# Fitting a helical minibinder to a bacterial PIN domain

An isoleucine lies on the first strand of this target, a bacterial PIN domain-containing protein, where a hydrophobic surface meets the more polar start of the chain. Neighboring strands, loops and helices complete the site.

Target sequence: MSEIIFADTSFLIAFYNKKDDKHPTARLLVQNLIHQQTSVAFIITDYIFDETLTTVMRQGGKNLAVDIARKIYESPSIKIFPIDSEIFNLSYDMFINYRDQMWSFTDCTSFCFLRRYKDALKVAAFDRHFIAAGFHVIPEIQS

Starting binder, 65 residues: MSERKRRLLARLRAGDDEFLRRVDELIARAARRGGASGERTMASLRSLRRPFTPVSPERNRRIAA

Co-folded model of the target and the binder:
Amino acid sequence: MSEIIFADTSFLIAFYNKKDDKHPTARLLVQNLIHQQTSVAFIITDYIFDETLTTVMRQGGKNLAVDIARKIYESPSIKIFPIDSEIFNLSYDMFINYRDQMWSFTDCTSFCFLRRYKDALKVAAFDRHFIAAGFHVIPEIQS
Amino acid sequence: MSERKRRLLARLRAGDDEFLRRVDELIARAARRGGASGERTMASLRSLRRPFTPVSPERNRRIAA
Repeated sequence: MSEIIFADTSFLIAFYNKKDDKHPTARLLVQNLIHQQTSVAFIITDYIFDETLTTVMRQGGKNLAVDIARKIYESPSIKIFPIDSEIFNLSYDMFINYRDQMWSFTDCTSFCFLRRYKDALKVAAFDRHFIAAGFHVIPEIQS
Repeated sequence: MSERKRRLLARLRAGDDEFLRRVDELIARAARRGGASGERTMASLRSLRRPFTPVSPERNRRIAA
């Protein structure tokens, strides 16, 4: 069985940064998929790639960010999709109109990118924003 | 081009080929399900089969240097 999973920034940081509180949970999710004989590919956007590296650099320095950048960029299991001008403009409209949501611009690009795949793809995230936006999030959050 | 870079590009190409096979498997699964839900799922998944565009050249240049 094959799965394609969108990974947000929180999941990528957790998966690759051993110091992240969610590191064991992120690693276990992938291990369980492999144990279930599920072949998995991840997709991210270039905005997610940028946000992940910027955040890791701020938290743990440039060397850690470079190490993680190489792991993501060089992974044959991760496909990076660019945000085009159509999605960018939709994201701008979403960002300015949803004043009551603490969605970052990157969140908005992710939501707009994912909108047409909502029934087809799961989202690996620890951020509750993706649940609030109506996506199928894994691992299932129990709090 | 260095040997390390050649091996990396080969792995990434194999990964792209495998990604397309996974997309095709998901499309076939949606087709077997049928109905309006199956049609929407197939339509959505076809957009992932588009020719792969690498990460933005600006970002790739910053990383690859």

That isoleucine is I4. In the starting model, the binder's first helix ran from target E74 across I4 to S2, while its second helix lay against target F81, Y117 and A120. All structures and effects described here were computed, with none measured in an experiment. Each variant was made from the best binder so far, called the baseline, and compared with it.

## The second helix beside target F81 and Y117

The first edit was L to A at position 48, where the leucine rested against target F81 and Y117. It was predicted to impair binding, and the leucine stayed. The variant could not be placed on the target with confidence, so its contacts are unknown. Alanine was probably too small to fill the space beside the aromatic rings.

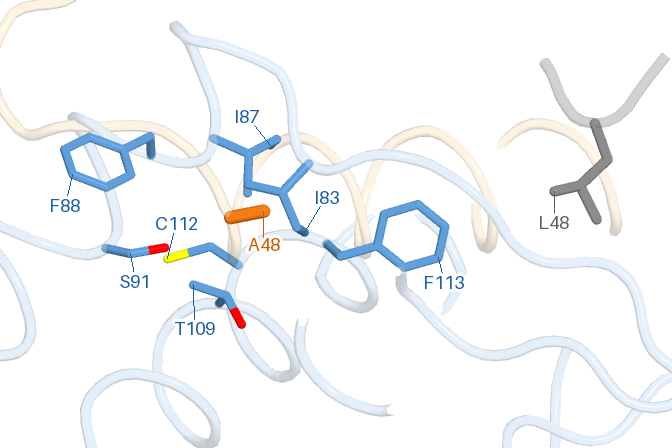
L to A at position 48, laid onto the earlier design's pose, with the old side chain gray, the new one orange and target residues, including I83, F88 and F113, blue. The close-ups each come from a single predicted structure, whose polar contacts are dashed; the text goes by what most predictions agree on, which may be fewer bonds.

P to N at position 51 replaced a proline that had no lasting contact with the target. Computed binding went up sharply, and this variant became the baseline. The asparagine formed a hydrogen bond to target Y117, and binder L48 now also reached target I43. The new bond likely helped, and removing a proline may have eased the helix as well.

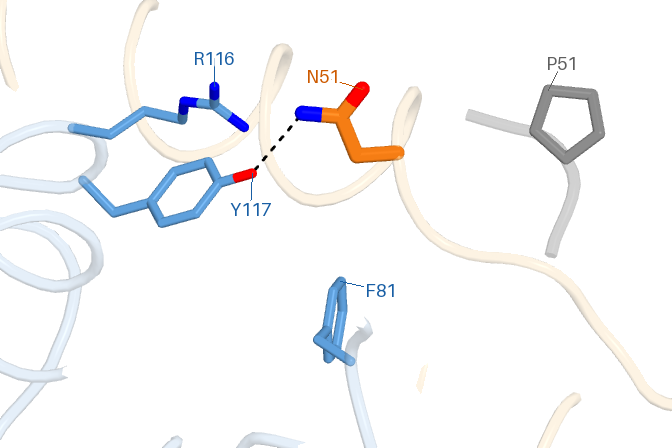
P to N at position 51, with the old binder laid onto the new pose, beside target F81, R116 and Y117.

## Around target S2 and S39

R to M at position 29 changed an arginine that donated a hydrogen bond to the backbone of target S2. Predicted binding was essentially unchanged, and the edit was not kept. Methionine made no regular contact, suggesting that the arginine's bond contributed little.

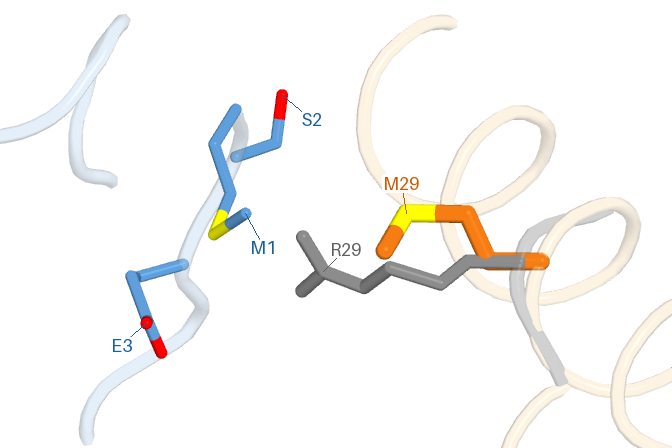
R to M at position 29, near target M1, S2 and E3.

R to K at position 29 replaced the same partner of target S2 while preserving its charge. This was predicted to be neutral too, so arginine remained. Lysine also failed to engage the target. Apparently neither the bond nor the charge mattered much here.

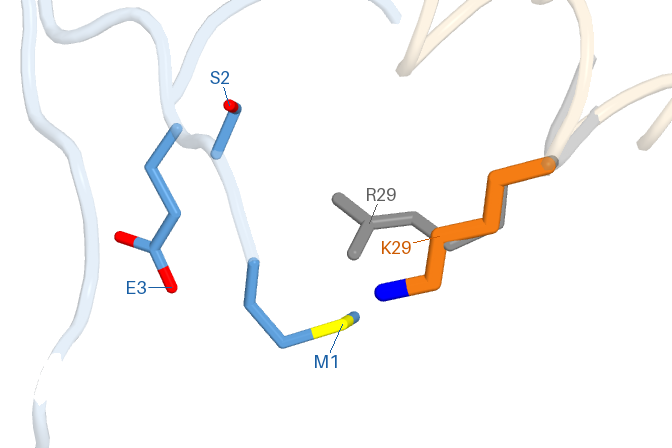
R to K at position 29, near target M1, S2 and E3.

R to Q at position 22 shortened a side chain that lay against target S2, S39 and V40 and hydrogen-bonded to S39. The edit was predicted to improve binding and was carried forward. Glutamine touched target S2 and I4 and bonded to both the side chain and backbone of S39. Nearby, binder E18 and R21 gained hydrogen bonds to target S39 and S2, respectively, and binder E25 met target M1. A compact amide, able to both donate and accept hydrogen bonds, probably suited these strands better.

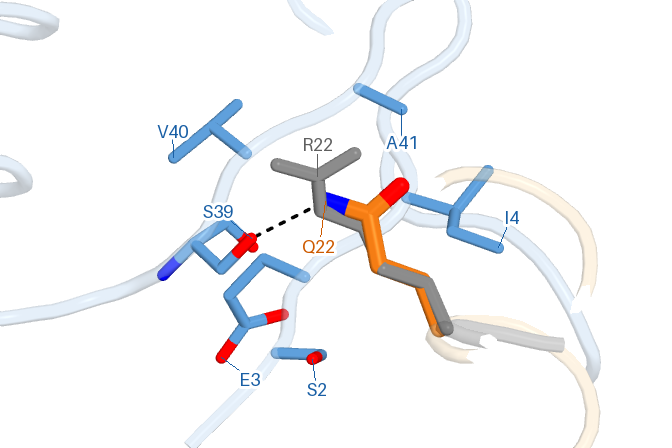
R to Q at position 22, among target S2, I4, S39 and V40.

## Along the second helix

A to E at position 36 put a charge where alanine had no persistent target contact. Computed binding stayed about level, and the baseline was retained. Glutamate found no partner either, which likely explains the indifference.

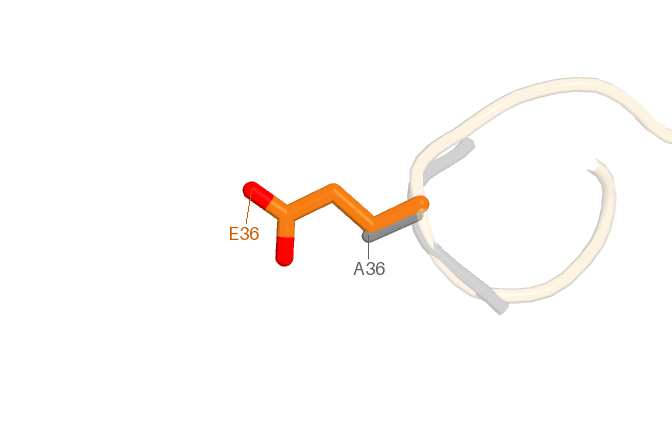
A to E at position 36, with no target residue close enough to show.

The next variant combined T to I at position 53 with P to A at position 57. Neither original residue consistently touched the target. The pair was computed to be favorable, and both edits joined the baseline. The new side chains also stayed clear, but binder R11 and V55 settled against target P76 and P82, respectively, while binder F19 left target F81. The helix may have shifted subtly, although neither edit can be credited alone.

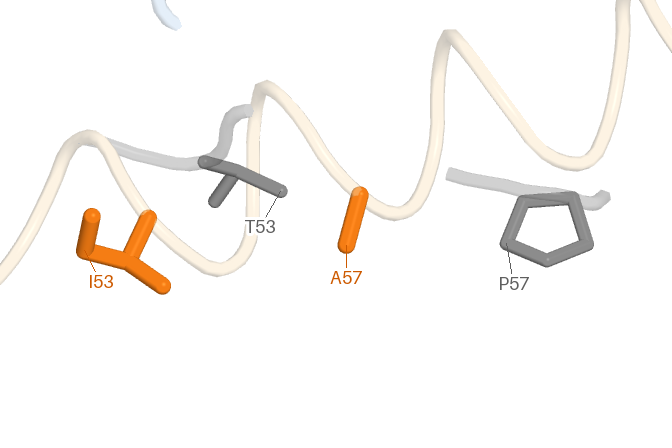
T to I at position 53 and P to A at position 57, with no target residue near enough to draw.

## The first helix, from target S39 and S2 to K79

E to Y at position 18 replaced a glutamate that hydrogen-bonded to target S39. Predicted binding was reduced, and the edit was dropped. Tyrosine still bonded to S39 and leaned against it, but binder Q22 lost its hold on that residue's backbone and on target I4. The ring may have crowded its neighbor.

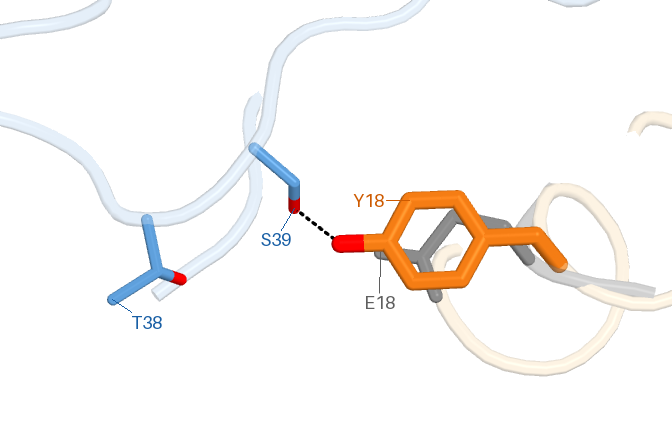
E to Y at position 18, beside target T38 and S39.

E to Y at position 25 changed a glutamate that touched target M1 and bonded to the side chain and backbone of target S2. It was predicted to be strongly deleterious and was discarded. Tyrosine lay against both residues without those hydrogen bonds, and binder R29 lost its own bond to S2. Surface contact seemed a poor substitute for the glutamate's polar grip.

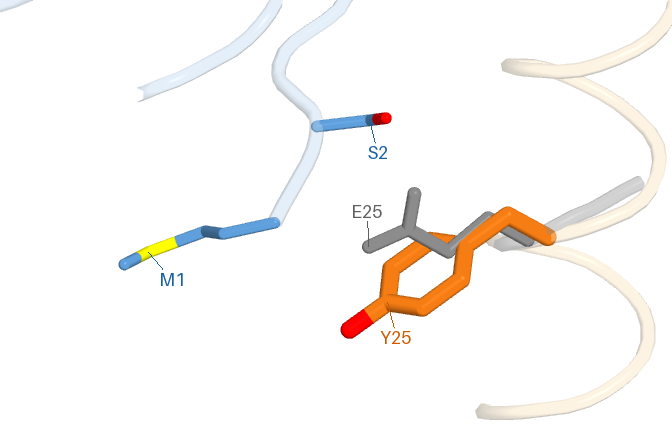
E to Y at position 25, beside target M1 and S2.

G to W at position 15 added a large ring where the glycine backbone hydrogen-bonded to target K79. Computed binding went down steeply, so glycine stayed. Tryptophan reached target S75 and P76, but the backbone bond vanished, as did the contacts of binder R4 and L8 with target E74. Its bulk probably pushed this end of the helix away.

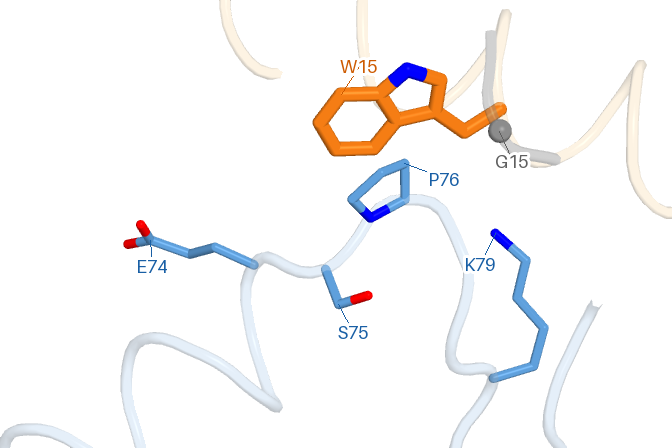
G to W at position 15, near target E74, S75, P76 and K79.

## The rim at target P82, S2 and E74

V to G at position 55 removed a side chain that rested on target P82. This was computed to be unfavorable and was not adopted. Glycine no longer touched the target, and some first-helix contacts disappeared too. Lost hydrophobic contact and a more flexible helix are both plausible causes.

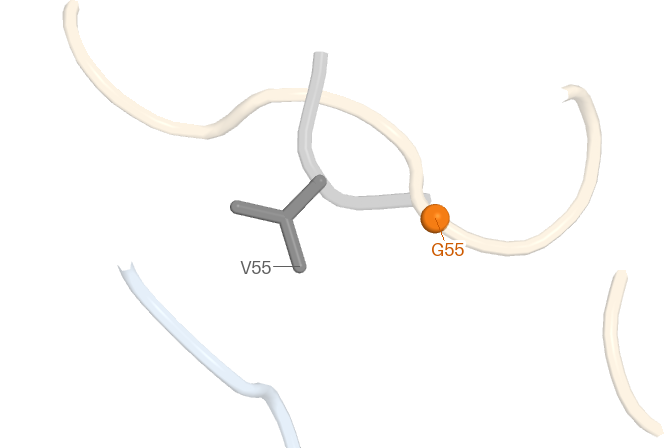
V to G at position 55, with the old binder laid onto the new pose and no target residue close enough to show.

R to F at position 21 exchanged an arginine bonded to target S2 for an aromatic ring. The edit was predicted to impair binding, leaving the baseline in place. Phenylalanine found no stable partner, and the binder's contacts with target P76 and P82 lapsed. The ring's inability to replace the hydrogen bond may account for the decline.

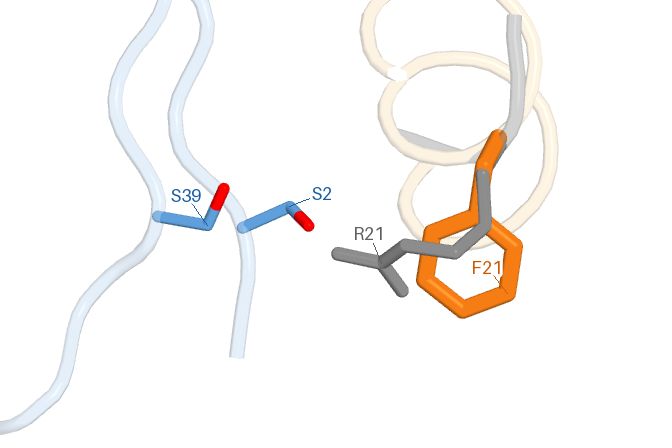
R to F at position 21, near target S2 and S39.

L to F at position 12 enlarged a side chain lying against target E74. Predicted binding was greatly reduced, and leucine was kept. Phenylalanine still touched E74, while binder R11 traded its contact with target P76 for a bond to the E74 backbone, among other shifts. These contacts do not readily explain so large an effect.

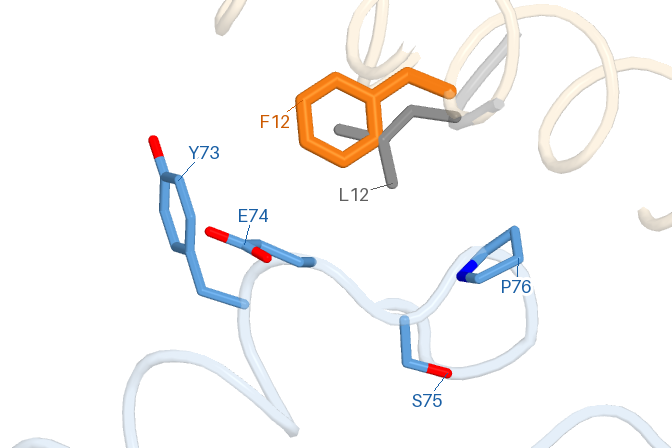
L to F at position 12, beside target Y73, E74, S75 and P76.

## Around target I4, Y117 and A120

One variant paired L to W at position 26 with L to W at position 45. The leucines had touched target I4 and A120, respectively. The combination was computed to be highly unfavorable and was set aside. Binder W26 bonded to the backbone of target S2 but left I4, as did binder V23, while binder W45 spread over target I4, A120 and L121. The rings probably overfilled the space, though their effects cannot be separated.

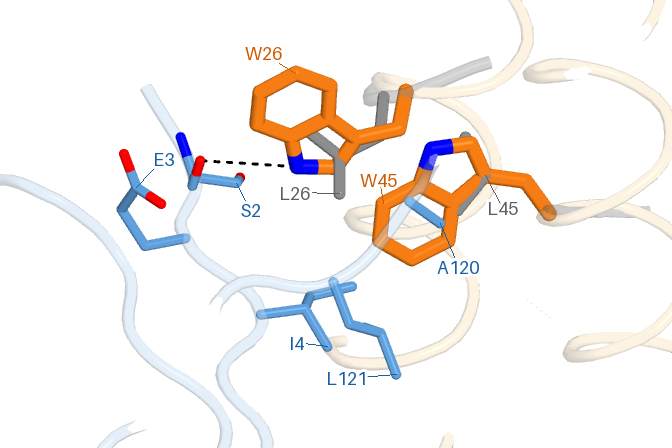
L to W at positions 26 and 45, around target S2, I4, A120 and L121.

Another paired R to K at position 21 with L to I at position 45, changing residues that bonded to target S2 and touched target A120, respectively. Computed binding went far down, and neither edit was retained. Isoleucine still met A120, but lysine lost the S2 bond, as phenylalanine had. That loss may have contributed, as may isoleucine's different branching.

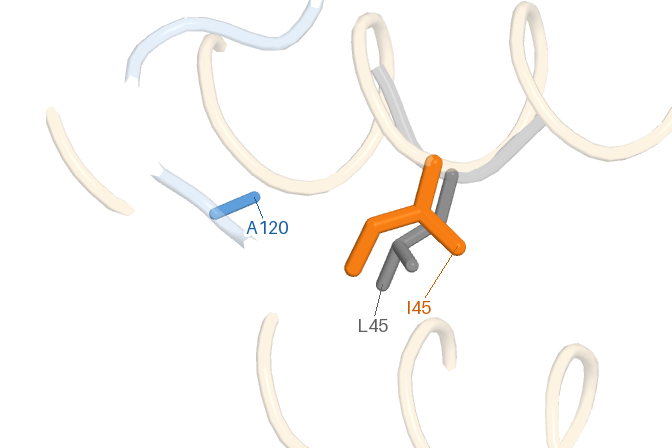
L to I at position 45, beside target A120.

S to A at position 44 removed the hydroxyl from a serine lying against target Y117. It was predicted to be neutral, and the baseline stood. Alanine touched target Y117 and K118, suggesting that a small side chain sufficed with or without the hydroxyl.

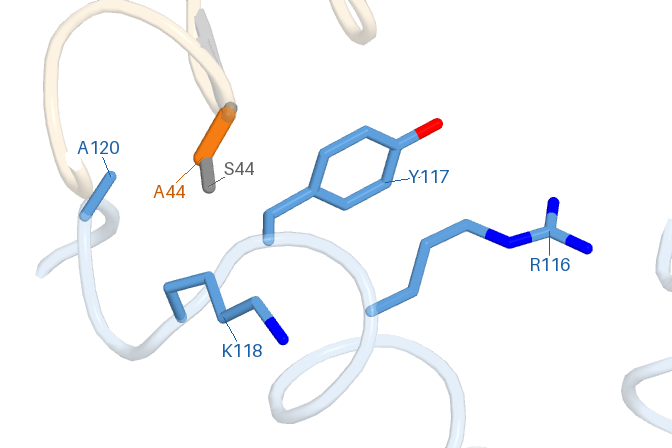
S to A at position 44, near target R116, Y117, K118 and A120.

L to Q at position 26 introduced a polar group where leucine covered target I4. The edit was predicted to be deleterious and was left out. Glutamine still touched I4 and bonded to the backbone of target S2, but binder F19 and Q22 both lost contact with I4. As in the tryptophan variant, an added hydrogen bond apparently could not offset disturbed hydrophobic packing.

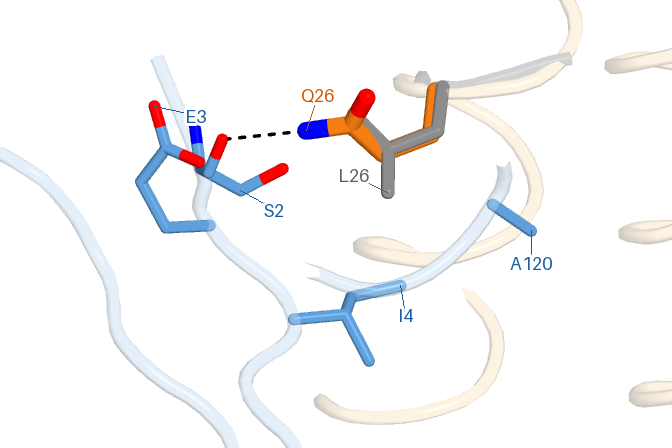
L to Q at position 26, near target S2, E3, I4 and A120.

## The charge at target K79

D to E at position 16 lengthened an aspartate that formed a salt bridge with target K79. This was predicted to impair binding severely, so aspartate stayed. Glutamate only grazed K79, binder G15 lost its backbone bond to that lysine, and binder R4 lost its salt bridge with target E74. Since the charge was the same, side-chain length was the likely cause.

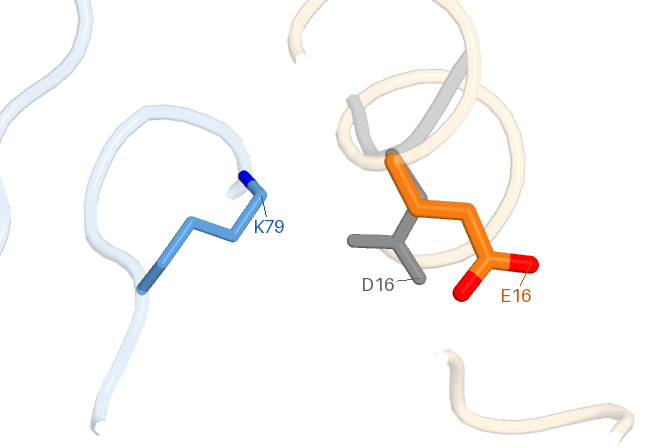
D to E at position 16, beside target K79.

## The whole interface

The best design carried R to Q at position 22, P to N at position 51, T to I at position 53 and P to A at position 57. Its predicted binding was greatly improved over the start, and its interface was modelled with confidence.

Final binder sequence: MSERKRRLLARLRAGDDEFLRQVDELIARAARRGGASGERTMASLRSLRRNFIPVSAERNRRIAA

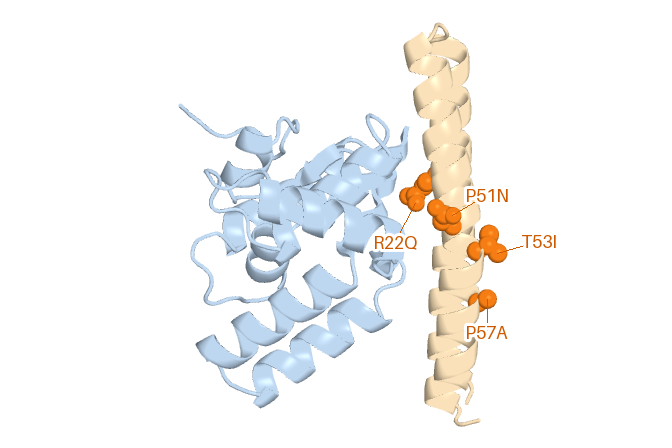
The final complex, with the target pale blue, the binder pale orange and side chains that differ from the start as orange spheres.

For this target, the predictions favored a hydrophobic center of well-fitted side chains. Binder F19, V23 and L26 covered target I4, binder L45 met target A120, and binder L48 lay against target I43, F81 and Y117. Leucine was preferred to glutamine at position 26 and to alanine at position 48, and valine to glycine at position 55, beside target P82.

Around that center, they favored polar side chains of suitable reach: binder D16 for target K79, Q22 for target S39, R21 and E25 for target S2, and N51 for target Y117. Binder positions 29, 36 and 44 tolerated the edits tried. The predictions argued against lengthening binder D16, placing tryptophans together at positions 26 and 45, or introducing the aromatic rings tried at positions 12, 15, 18, 21 and 25.